# Substitutions in a minibinder against a cupin type-2 domain-containing protein

The target was a cupin type-2 domain-containing protein.

Target sequence: MNNWLIQKKFQLPIEYTTVAADWKQRGYSCNSFTDPPGREWRDFIHPCDELVTVVDGQLQLIIQGQPWILEPGDEIFIPRGAIHTVKNIYTTTTYWFYGYCFD

Starting binder sequence: MSEEEIKDFKELMELFKKNLDEKIVKNMTEEEKEQALSSMGELIYYMKKAGLPRKKKERYIKESAELVNKYLSQ

Here is the predicted structure of the unmutated complex.
Amino acid sequence: MNNWLIQKKFQLPIEYTTVAADWKQRGYSCNSFTDPPGREWRDFIHPCDELVTVVDGQLQLIIQGQPWILEPGDEIFIPRGAIHTVKNIYTTTTYWFYGYCFD
Amino acid sequence: MSEEEIKDFKELMELFKKNLDEKIVKNMTEEEKEQALSSMGELIYYMKKAGLPRKKKERYIKESAELVNKYLSQ
Repeated sequence: MNNWLIQKKFQLPIEYTTVAADWKQRGYSCNSFTDPPGREWRDFIHPCDELVTVVDGQLQLIIQGQPWILEPGDEIFIPRGAIHTVKNIYTTTTYWFYGYCFD
Repeated sequence: MSEEEIKDFKELMELFKKNLDEKIVKNMTEEEKEQALSSMGELIYYMKKAGLPRKKKERYIKESAELVNKYLSQ
């Protein structure tokens, strides 16, 4: 079982410029996204590594069948080729960042 | 999106579909097909936003299709 989650990687308040700068140093883009309550994006797969950080709200990530829960400031790594699902499990809109690393 | 961007998106999506193994597609549920297409649409949008040249976008799309074929062949 792999542990791809880093809890409290970023301090509140989570700011785009802080996350984007950190991710850029590691070769990742940084884009913002929002999901309404209960929105689910099931069984995604792509050939690039991905990072996800929650700004406000709460996400469930299922990566190759292993479940993770992300709180604001947590960062998770999704390895290329890993099938994954993202779900807003919060009661209101979840605001989050994702970034891709292409070789 | 401009007309050129819409055409580019459609061409890249067709490239993805073309590279899916017919045997794999035949055995996919409708939900799996919808999710694969949704996931690829998101990737194409992101690659455009990131400014990747067409050749790199095509490479990643083909690799994505290969991963789908590999994942569902197991």

All structures and changes in binding described here were predicted by computation, and none was confirmed by measurement.

## Tyr60 to Pro and Leu67 to Val

Both substitutions lay in helix 4 of the starting binder, which had no reliable placement on the target and thus no assignable contacts. All told, the variant was predicted to bind more weakly and was set aside. It too lacked a clear pose, so contacts could not explain the loss, although proline and valine both suit helices poorly.

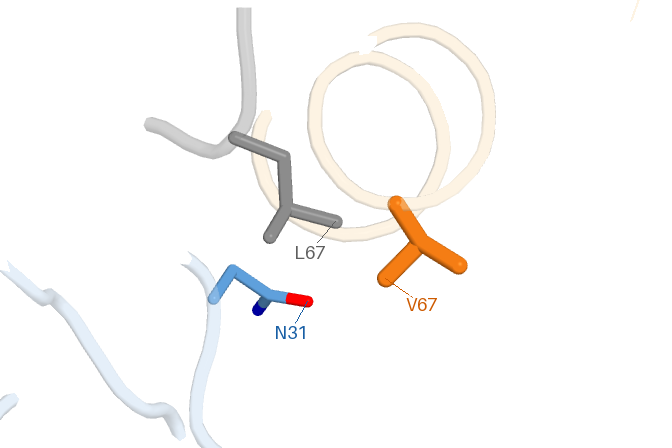
Leu67 to Val, with the old binder laid onto the new pose, the old side chain in gray, the new one in orange and target Asn31 in blue. Each close-up shows one of several predicted models, with close polar atoms joined by dashes; the text goes by what most predictions agree on, which may be fewer bonds.

## Tyr60 to Val

Binder Tyr60, with no established partners, was next replaced alone. The variant was predicted to keep about the same affinity and was not adopted. Its placement remained uncertain, so the result said little about what this position needed.

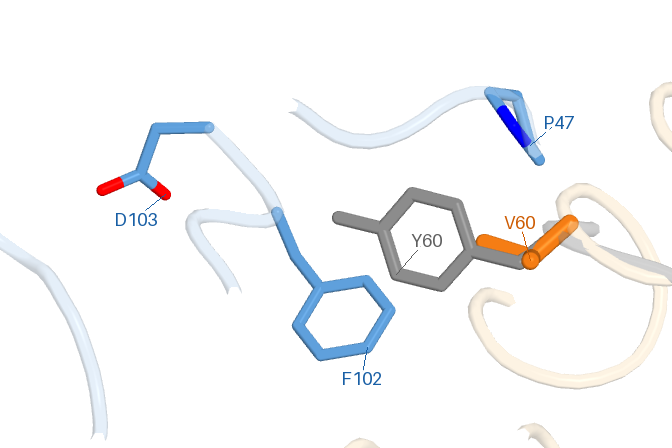
Tyr60 to Val, shown with target Pro47, Phe102 and Asp103.

## Lys49 to Gly and Tyr60 to Phe

These substitutions removed a charged side chain from binder helix 3 and a hydroxyl from helix 4, neither with known contacts. The modelled interface was plausibly as stable as before, and the starting design stayed. Again, no dependable pose emerged.

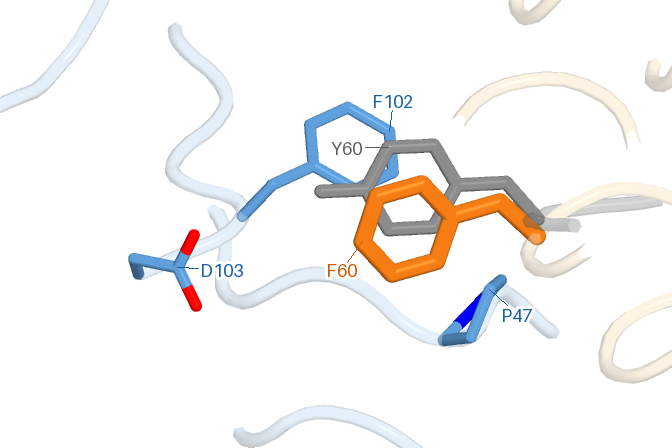
Tyr60 to Phe, shown with target Pro47, Phe102 and Asp103.

## Leu67 to Phe and Tyr71 to Ile

Binder Leu67 and Tyr71, a turn apart in helix 4, likewise had no defined partners. The variant was predicted to bind more weakly and was dropped. Without a trustworthy pose, the loss could not be traced to any contact or to either substitution.

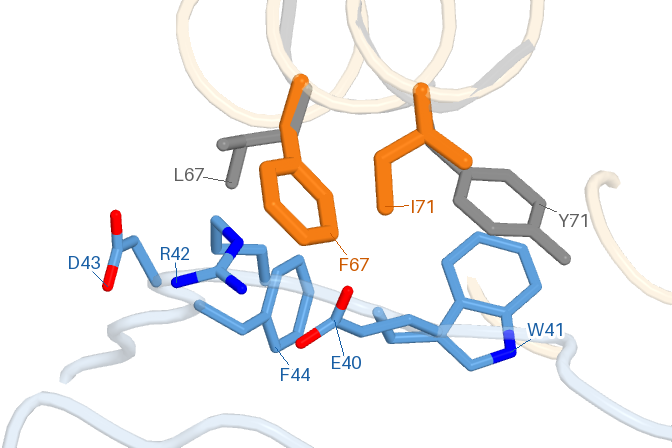
Leu67 to Phe and Tyr71 to Ile, with the old binder laid onto the new pose beside target Glu40 through Phe44.

## Glu42 to Phe

Binder Glu42 in helix 3, its contacts also undefined, was exchanged for an aromatic residue. The variant gained greatly in predicted affinity and became the best design so far. The binder now took a definite pose, with Phe42 against target Trp41 and Phe44. This aromatic patch probably favored a nonpolar ring over a carboxylate, which is costly to withdraw from water.

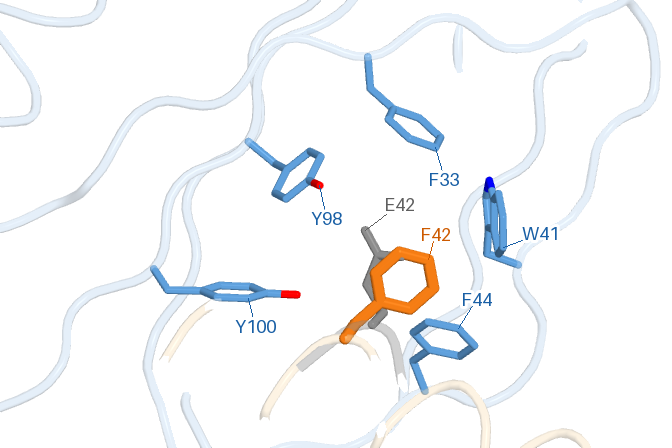
Glu42 to Phe, shown with target Phe33, Trp41, Phe44, Tyr98 and Tyr100.

## Ser64 to Glu

With Phe42 carried forward, binder Ser64 in helix 4 only grazed target Pro47. After its replacement by glutamate, the modelled interface was plausibly far less stable, and serine was kept. The variant lost its defined pose. A longer, charged side chain may have fitted poorly so near the nonpolar proline ring.

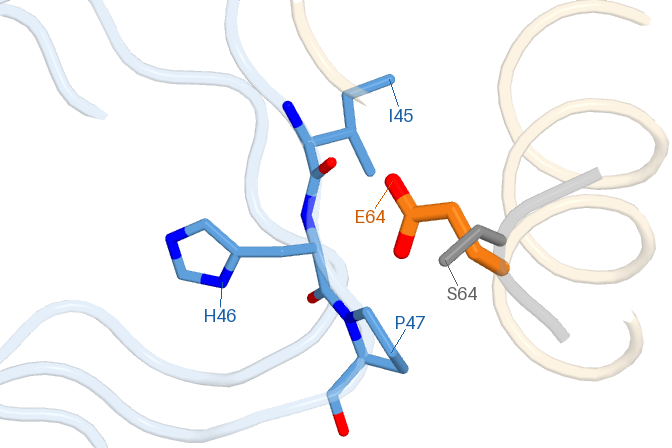
Ser64 to Glu, shown with target Ile45, His46 and Pro47.

## Lys49 to Glu and Leu67 to Pro

Binder Lys49 had hydrogen-bonded to target Asn31, while binder Leu67 lay against target Ile45, His46, Pro47 and Gly81. All told, the variant was predicted to bind far more weakly and was rejected. It could not be placed reliably. Proline may have distorted helix 4 and removed the leucine's packing, but the charge reversal could also have contributed.

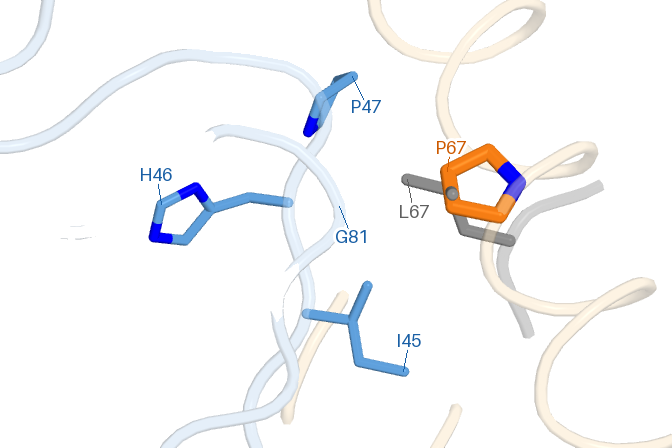
Leu67 to Pro, shown with target Ile45, His46, Pro47 and Gly81.

## Val68 to Phe

Binder Val68 in helix 4 had made only glancing contact with target Ile45. The phenylalanine variant lost predicted affinity and was not retained. The ring did rest against Ile45, so the contacts did not explain the loss. Added contact alone was no guarantee of improvement.

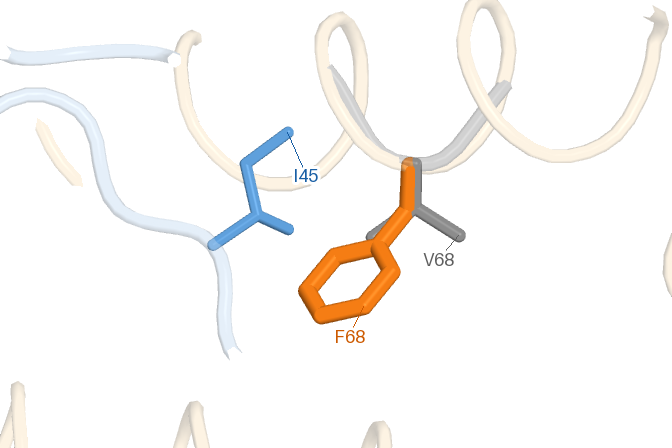
Val68 to Phe, shown with target Ile45.

## Tyr60 to His

Binder Tyr60 had packed against target Pro47 and Phe102 and hydrogen-bonded to the backbone of target Asp103. With histidine, the modelled interface was plausibly much less stable, so tyrosine stayed.

Histidine kept the packing partners but lost the hydrogen bond, suggesting that the reach of the tyrosine hydroxyl mattered. Valine and phenylalanine had perhaps been tolerated earlier because that binder had no settled pose to lose.

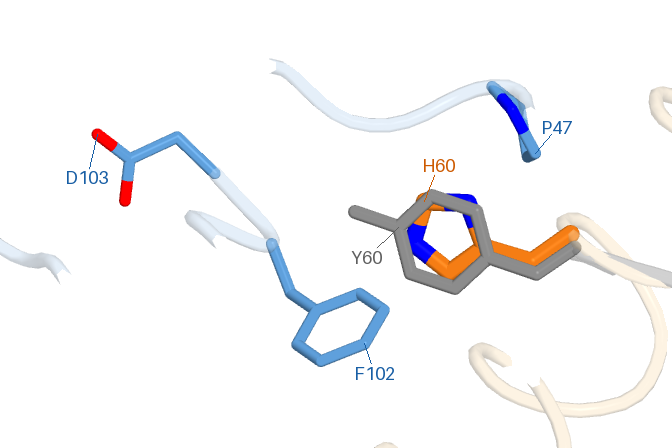
Tyr60 to His, shown with target Pro47, Phe102 and Asp103.

## Gln35 to Ser and Met40 to Ala

In binder helix 3, Gln35 had leaned on target Arg42, whereas Met40 made no lasting contact with the target. The variant was predicted to bind more strongly and became the best design so far, carrying both substitutions forward with Phe42.

Ser35 hydrogen-bonded to the backbone of target Arg42 and touched target Asp43, while Ala40 had no steady partner. Binder Ser64 also settled against target Pro47. The short hydroxyl side chain may have suited the target loop's backbone, although neither substitution was tested alone.

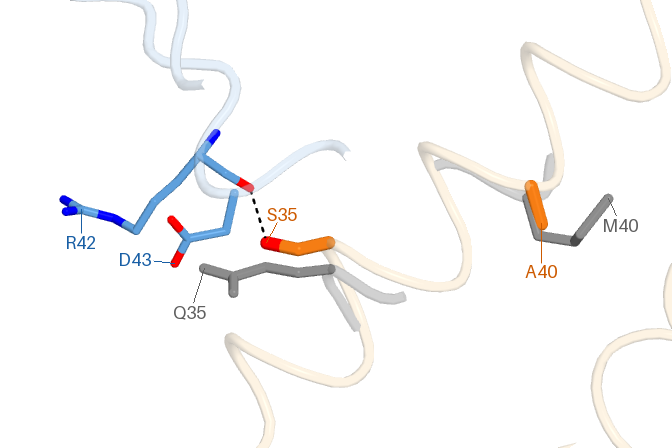
Gln35 to Ser and Met40 to Ala, shown with target Arg42 and Asp43.

## Lys49 to Thr

Threonine replaced binder Lys49, which had hydrogen-bonded to target Asn31. The variant roughly kept its predicted affinity and was not adopted. Thr49 scarcely reached Asn31, and other contacts shifted: binder Phe42 gained target Phe33, while binder Ala50 lost target Phe102. The lysine's bond was apparently dispensable, or its loss was offset.

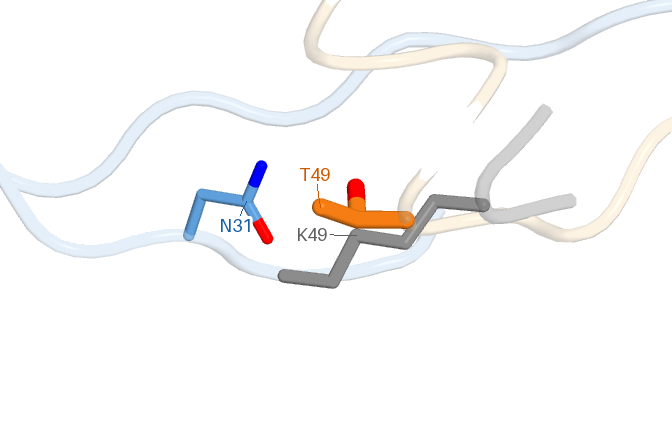
Lys49 to Thr, shown with target Asn31.

## Glu31 to Trp and Leu43 to Trp

In binder helix 3, Glu31 had formed a salt bridge with target Arg42, and Leu43 had touched target Pro47 and Phe102. With both replaced, the modelled interface was plausibly as stable as before, and the best design so far stood.

Trp31 made no steady contact, whereas Trp43 spread across target His46, Pro47, Cys48, Tyr100 and Phe102. Broader packing may have compensated for the lost salt bridge.

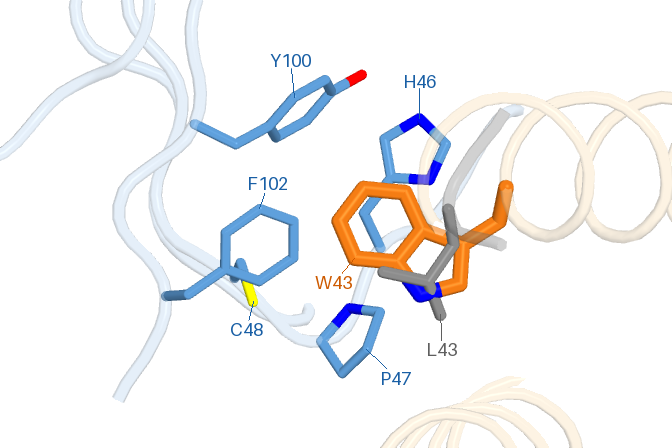
Leu43 to Trp, shown with target His46, Pro47, Cys48, Tyr100 and Phe102.

## Ala50 to Glu and Leu52 to Glu

Binder Ala50 in helix 3 and Leu52 in the following loop had both rested on target Phe102. All told, the variant was predicted to bind about as well and was not kept. Glu50 touched target Ser29, and Glu52 had no stable partner. These positions probably lay at the rim of the interface, where charges could remain in water.

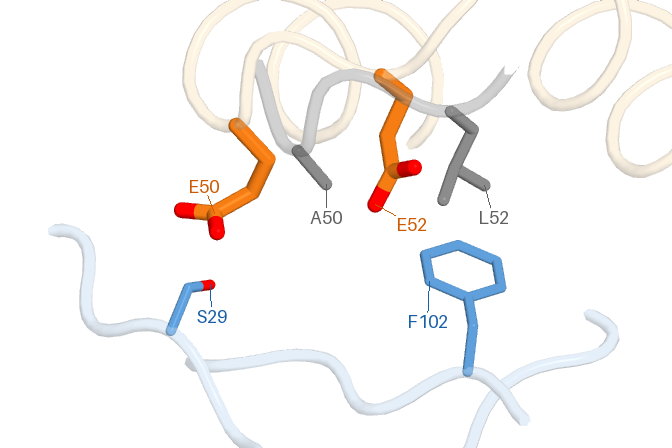
Ala50 to Glu and Leu52 to Glu, shown with target Ser29 and Phe102.

## Ser35 to Tyr and Leu43 to Trp

Binder Ser35 had bonded to the backbone of target Arg42 and touched Asp43, while binder Leu43 met target Pro47 and Phe102. The variant lost predicted affinity and was discarded.

Trp43 packed broadly again. Tyr35 lay against target Arg42 and Asp43 without the hydrogen bond, and binder Glu31 lost its salt bridge. Since Trp43 had been tolerated in another pairing, the bulky tyrosine was the likelier cause, though it was not isolated.

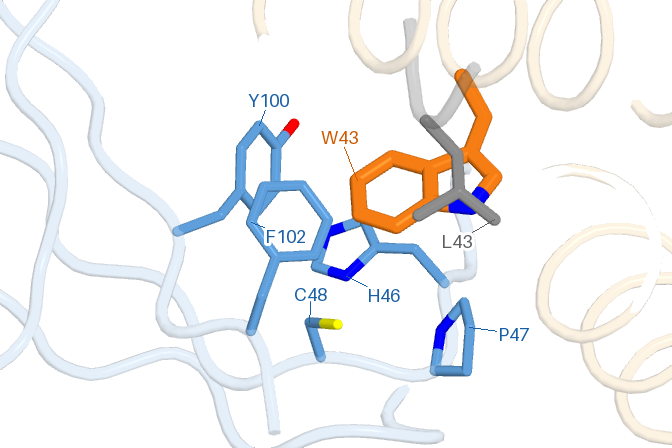
Leu43 to Trp in this pairing, shown with target His46, Pro47, Cys48, Tyr100 and Phe102.

## Ser35 to Arg and Leu67 to Phe

Binder Ser35, the partner of target Arg42 and Asp43, was changed together with binder Leu67, which had covered target Ile45, His46, Pro47 and Gly81. The modelled interface was plausibly far less stable, and neither substitution was kept.

Arg35 lost the backbone bond and placed its positive charge near target Arg42. Phe67 no longer reached target His46, and binder Ser39 lost its bond to the backbone of target Ile45. Repulsion and altered packing may both have contributed.

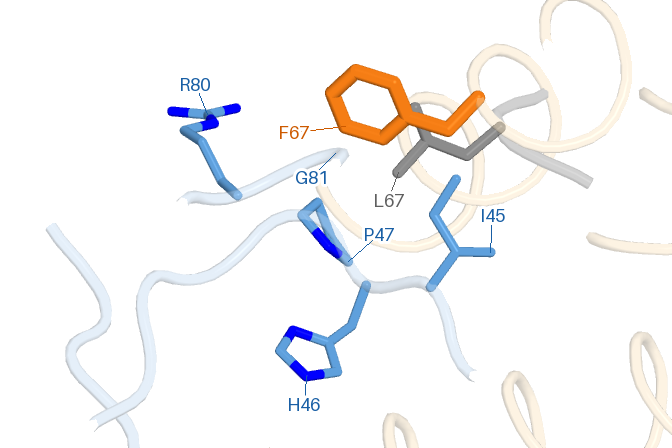
Leu67 to Phe, shown with target Ile45, His46, Pro47, Arg80 and Gly81.

## Met47 to Leu

Binder Met47 in helix 3 had packed against target Phe102. The leucine variant was predicted to bind essentially no differently, and methionine stayed. Leu47 met the same ring despite some shifts nearby, suggesting that either nonpolar side chain could serve.

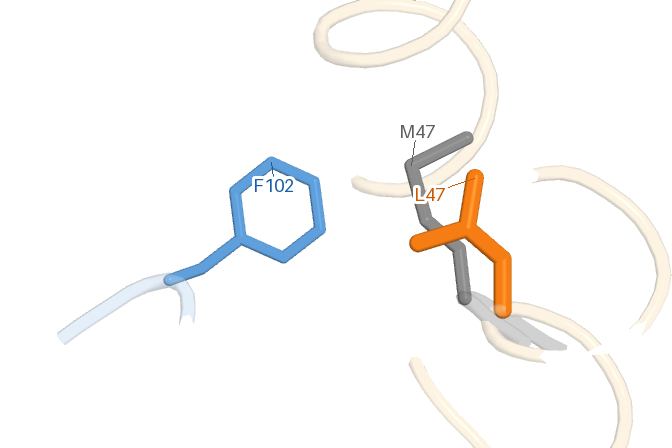
Met47 to Leu, shown with target Phe102.

## Lys56 to His and Ser64 to Ile

In binder helix 4, Lys56 had hydrogen-bonded to the backbone of target Asp103, and Ser64 had sat against target Pro47. The variant suffered a large loss of predicted affinity and was rejected. No reliable pose remained. Crowding at position 64 would agree with the earlier glutamate result, but removal of the lysine could also have been responsible.

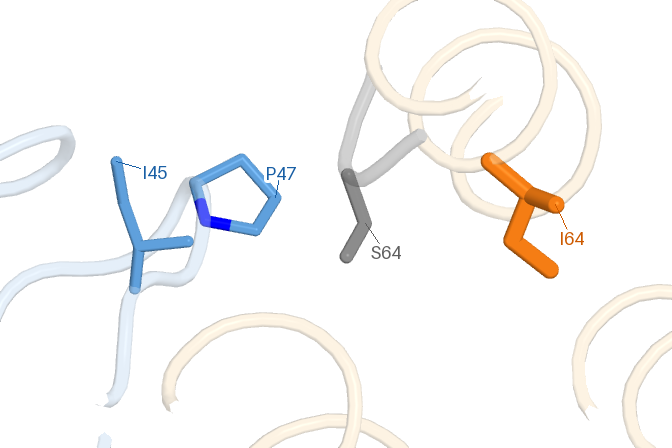
Ser64 to Ile, with the variant laid onto the earlier design's pose beside target Ile45 and Pro47.

## Tyr46 to Ala

Binder Tyr46 in helix 3 had contacted target Asn31, Tyr98 and Tyr100, with a hydrogen bond to Tyr98. After its shortening to alanine, the modelled interface was plausibly more stable, and the substitution was kept.

Ala46 touched only target Tyr100, and binder Ser35 lost contact with target Asp43. However, binder Ser38 gained target Trp41, and binder Phe42 gained target Phe33. Removing the large ring may have let helix 3 seat better on the aromatic patch.

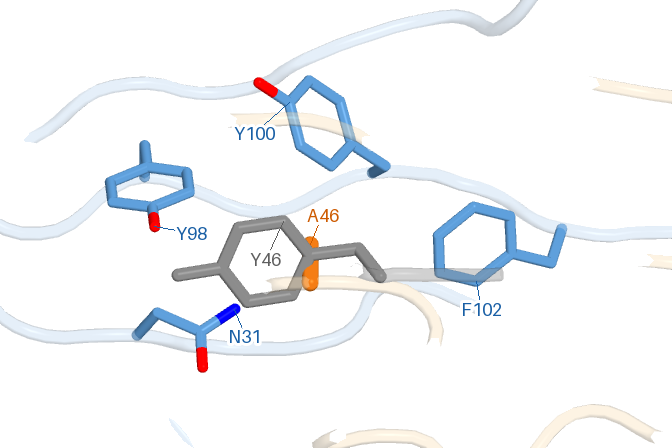
Tyr46 to Ala, shown with target Asn31, Tyr98, Tyr100 and Phe102.

## The design with Phe42, Ser35, Ala40 and Ala46

The best design overall combined Glu42 to Phe, Gln35 to Ser, Met40 to Ala and Tyr46 to Ala. It had a confidently modelled interface and was predicted to bind far more strongly than the start.

Final binder sequence: MSEEEIKDFKELMELFKKNLDEKIVKNMTEEEKESALSSAGFLIYAMKKAGLPRKKKERYIKESAELVNKYLSQ

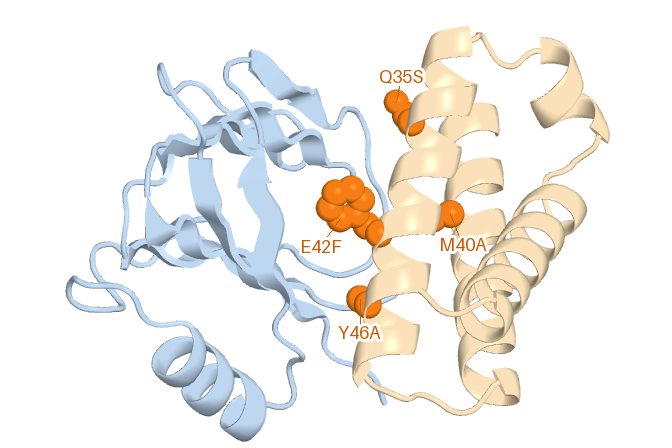
The whole final complex, with the target in pale blue, the binder in pale orange and the side chains that differ from the start as orange spheres.

## What the predictions favored against this target

Binder helices 3 and 4 carried the interface. The predictions most clearly favored phenylalanine over glutamate at position 42, facing target Phe33, Trp41, Phe44 and Tyr98, and they preferred a small alanine one turn away at 46. They also favored tyrosine at 60, which joined packing on target Pro47 and Phe102 to a hydrogen bond with the Asp103 backbone. Serine at 35, bonded to the backbone of target Arg42, and leucine at 67, against the target loop from Ile45 to Pro47, were supported only by paired substitutions.

Binder positions 31, 43, 47, 49, 50 and 52 accepted changes in at least one variant, without predicted gain. The predictions argued against larger residues at binder Ser64 and Val68 and against histidine at 60. Less directly, they disfavored bulk or positive charge at 35, replacement of Leu67, and proline within helix 4. Overall, they favored side chains that fitted the target's aromatic surface or reached its loop backbones over those that simply added size.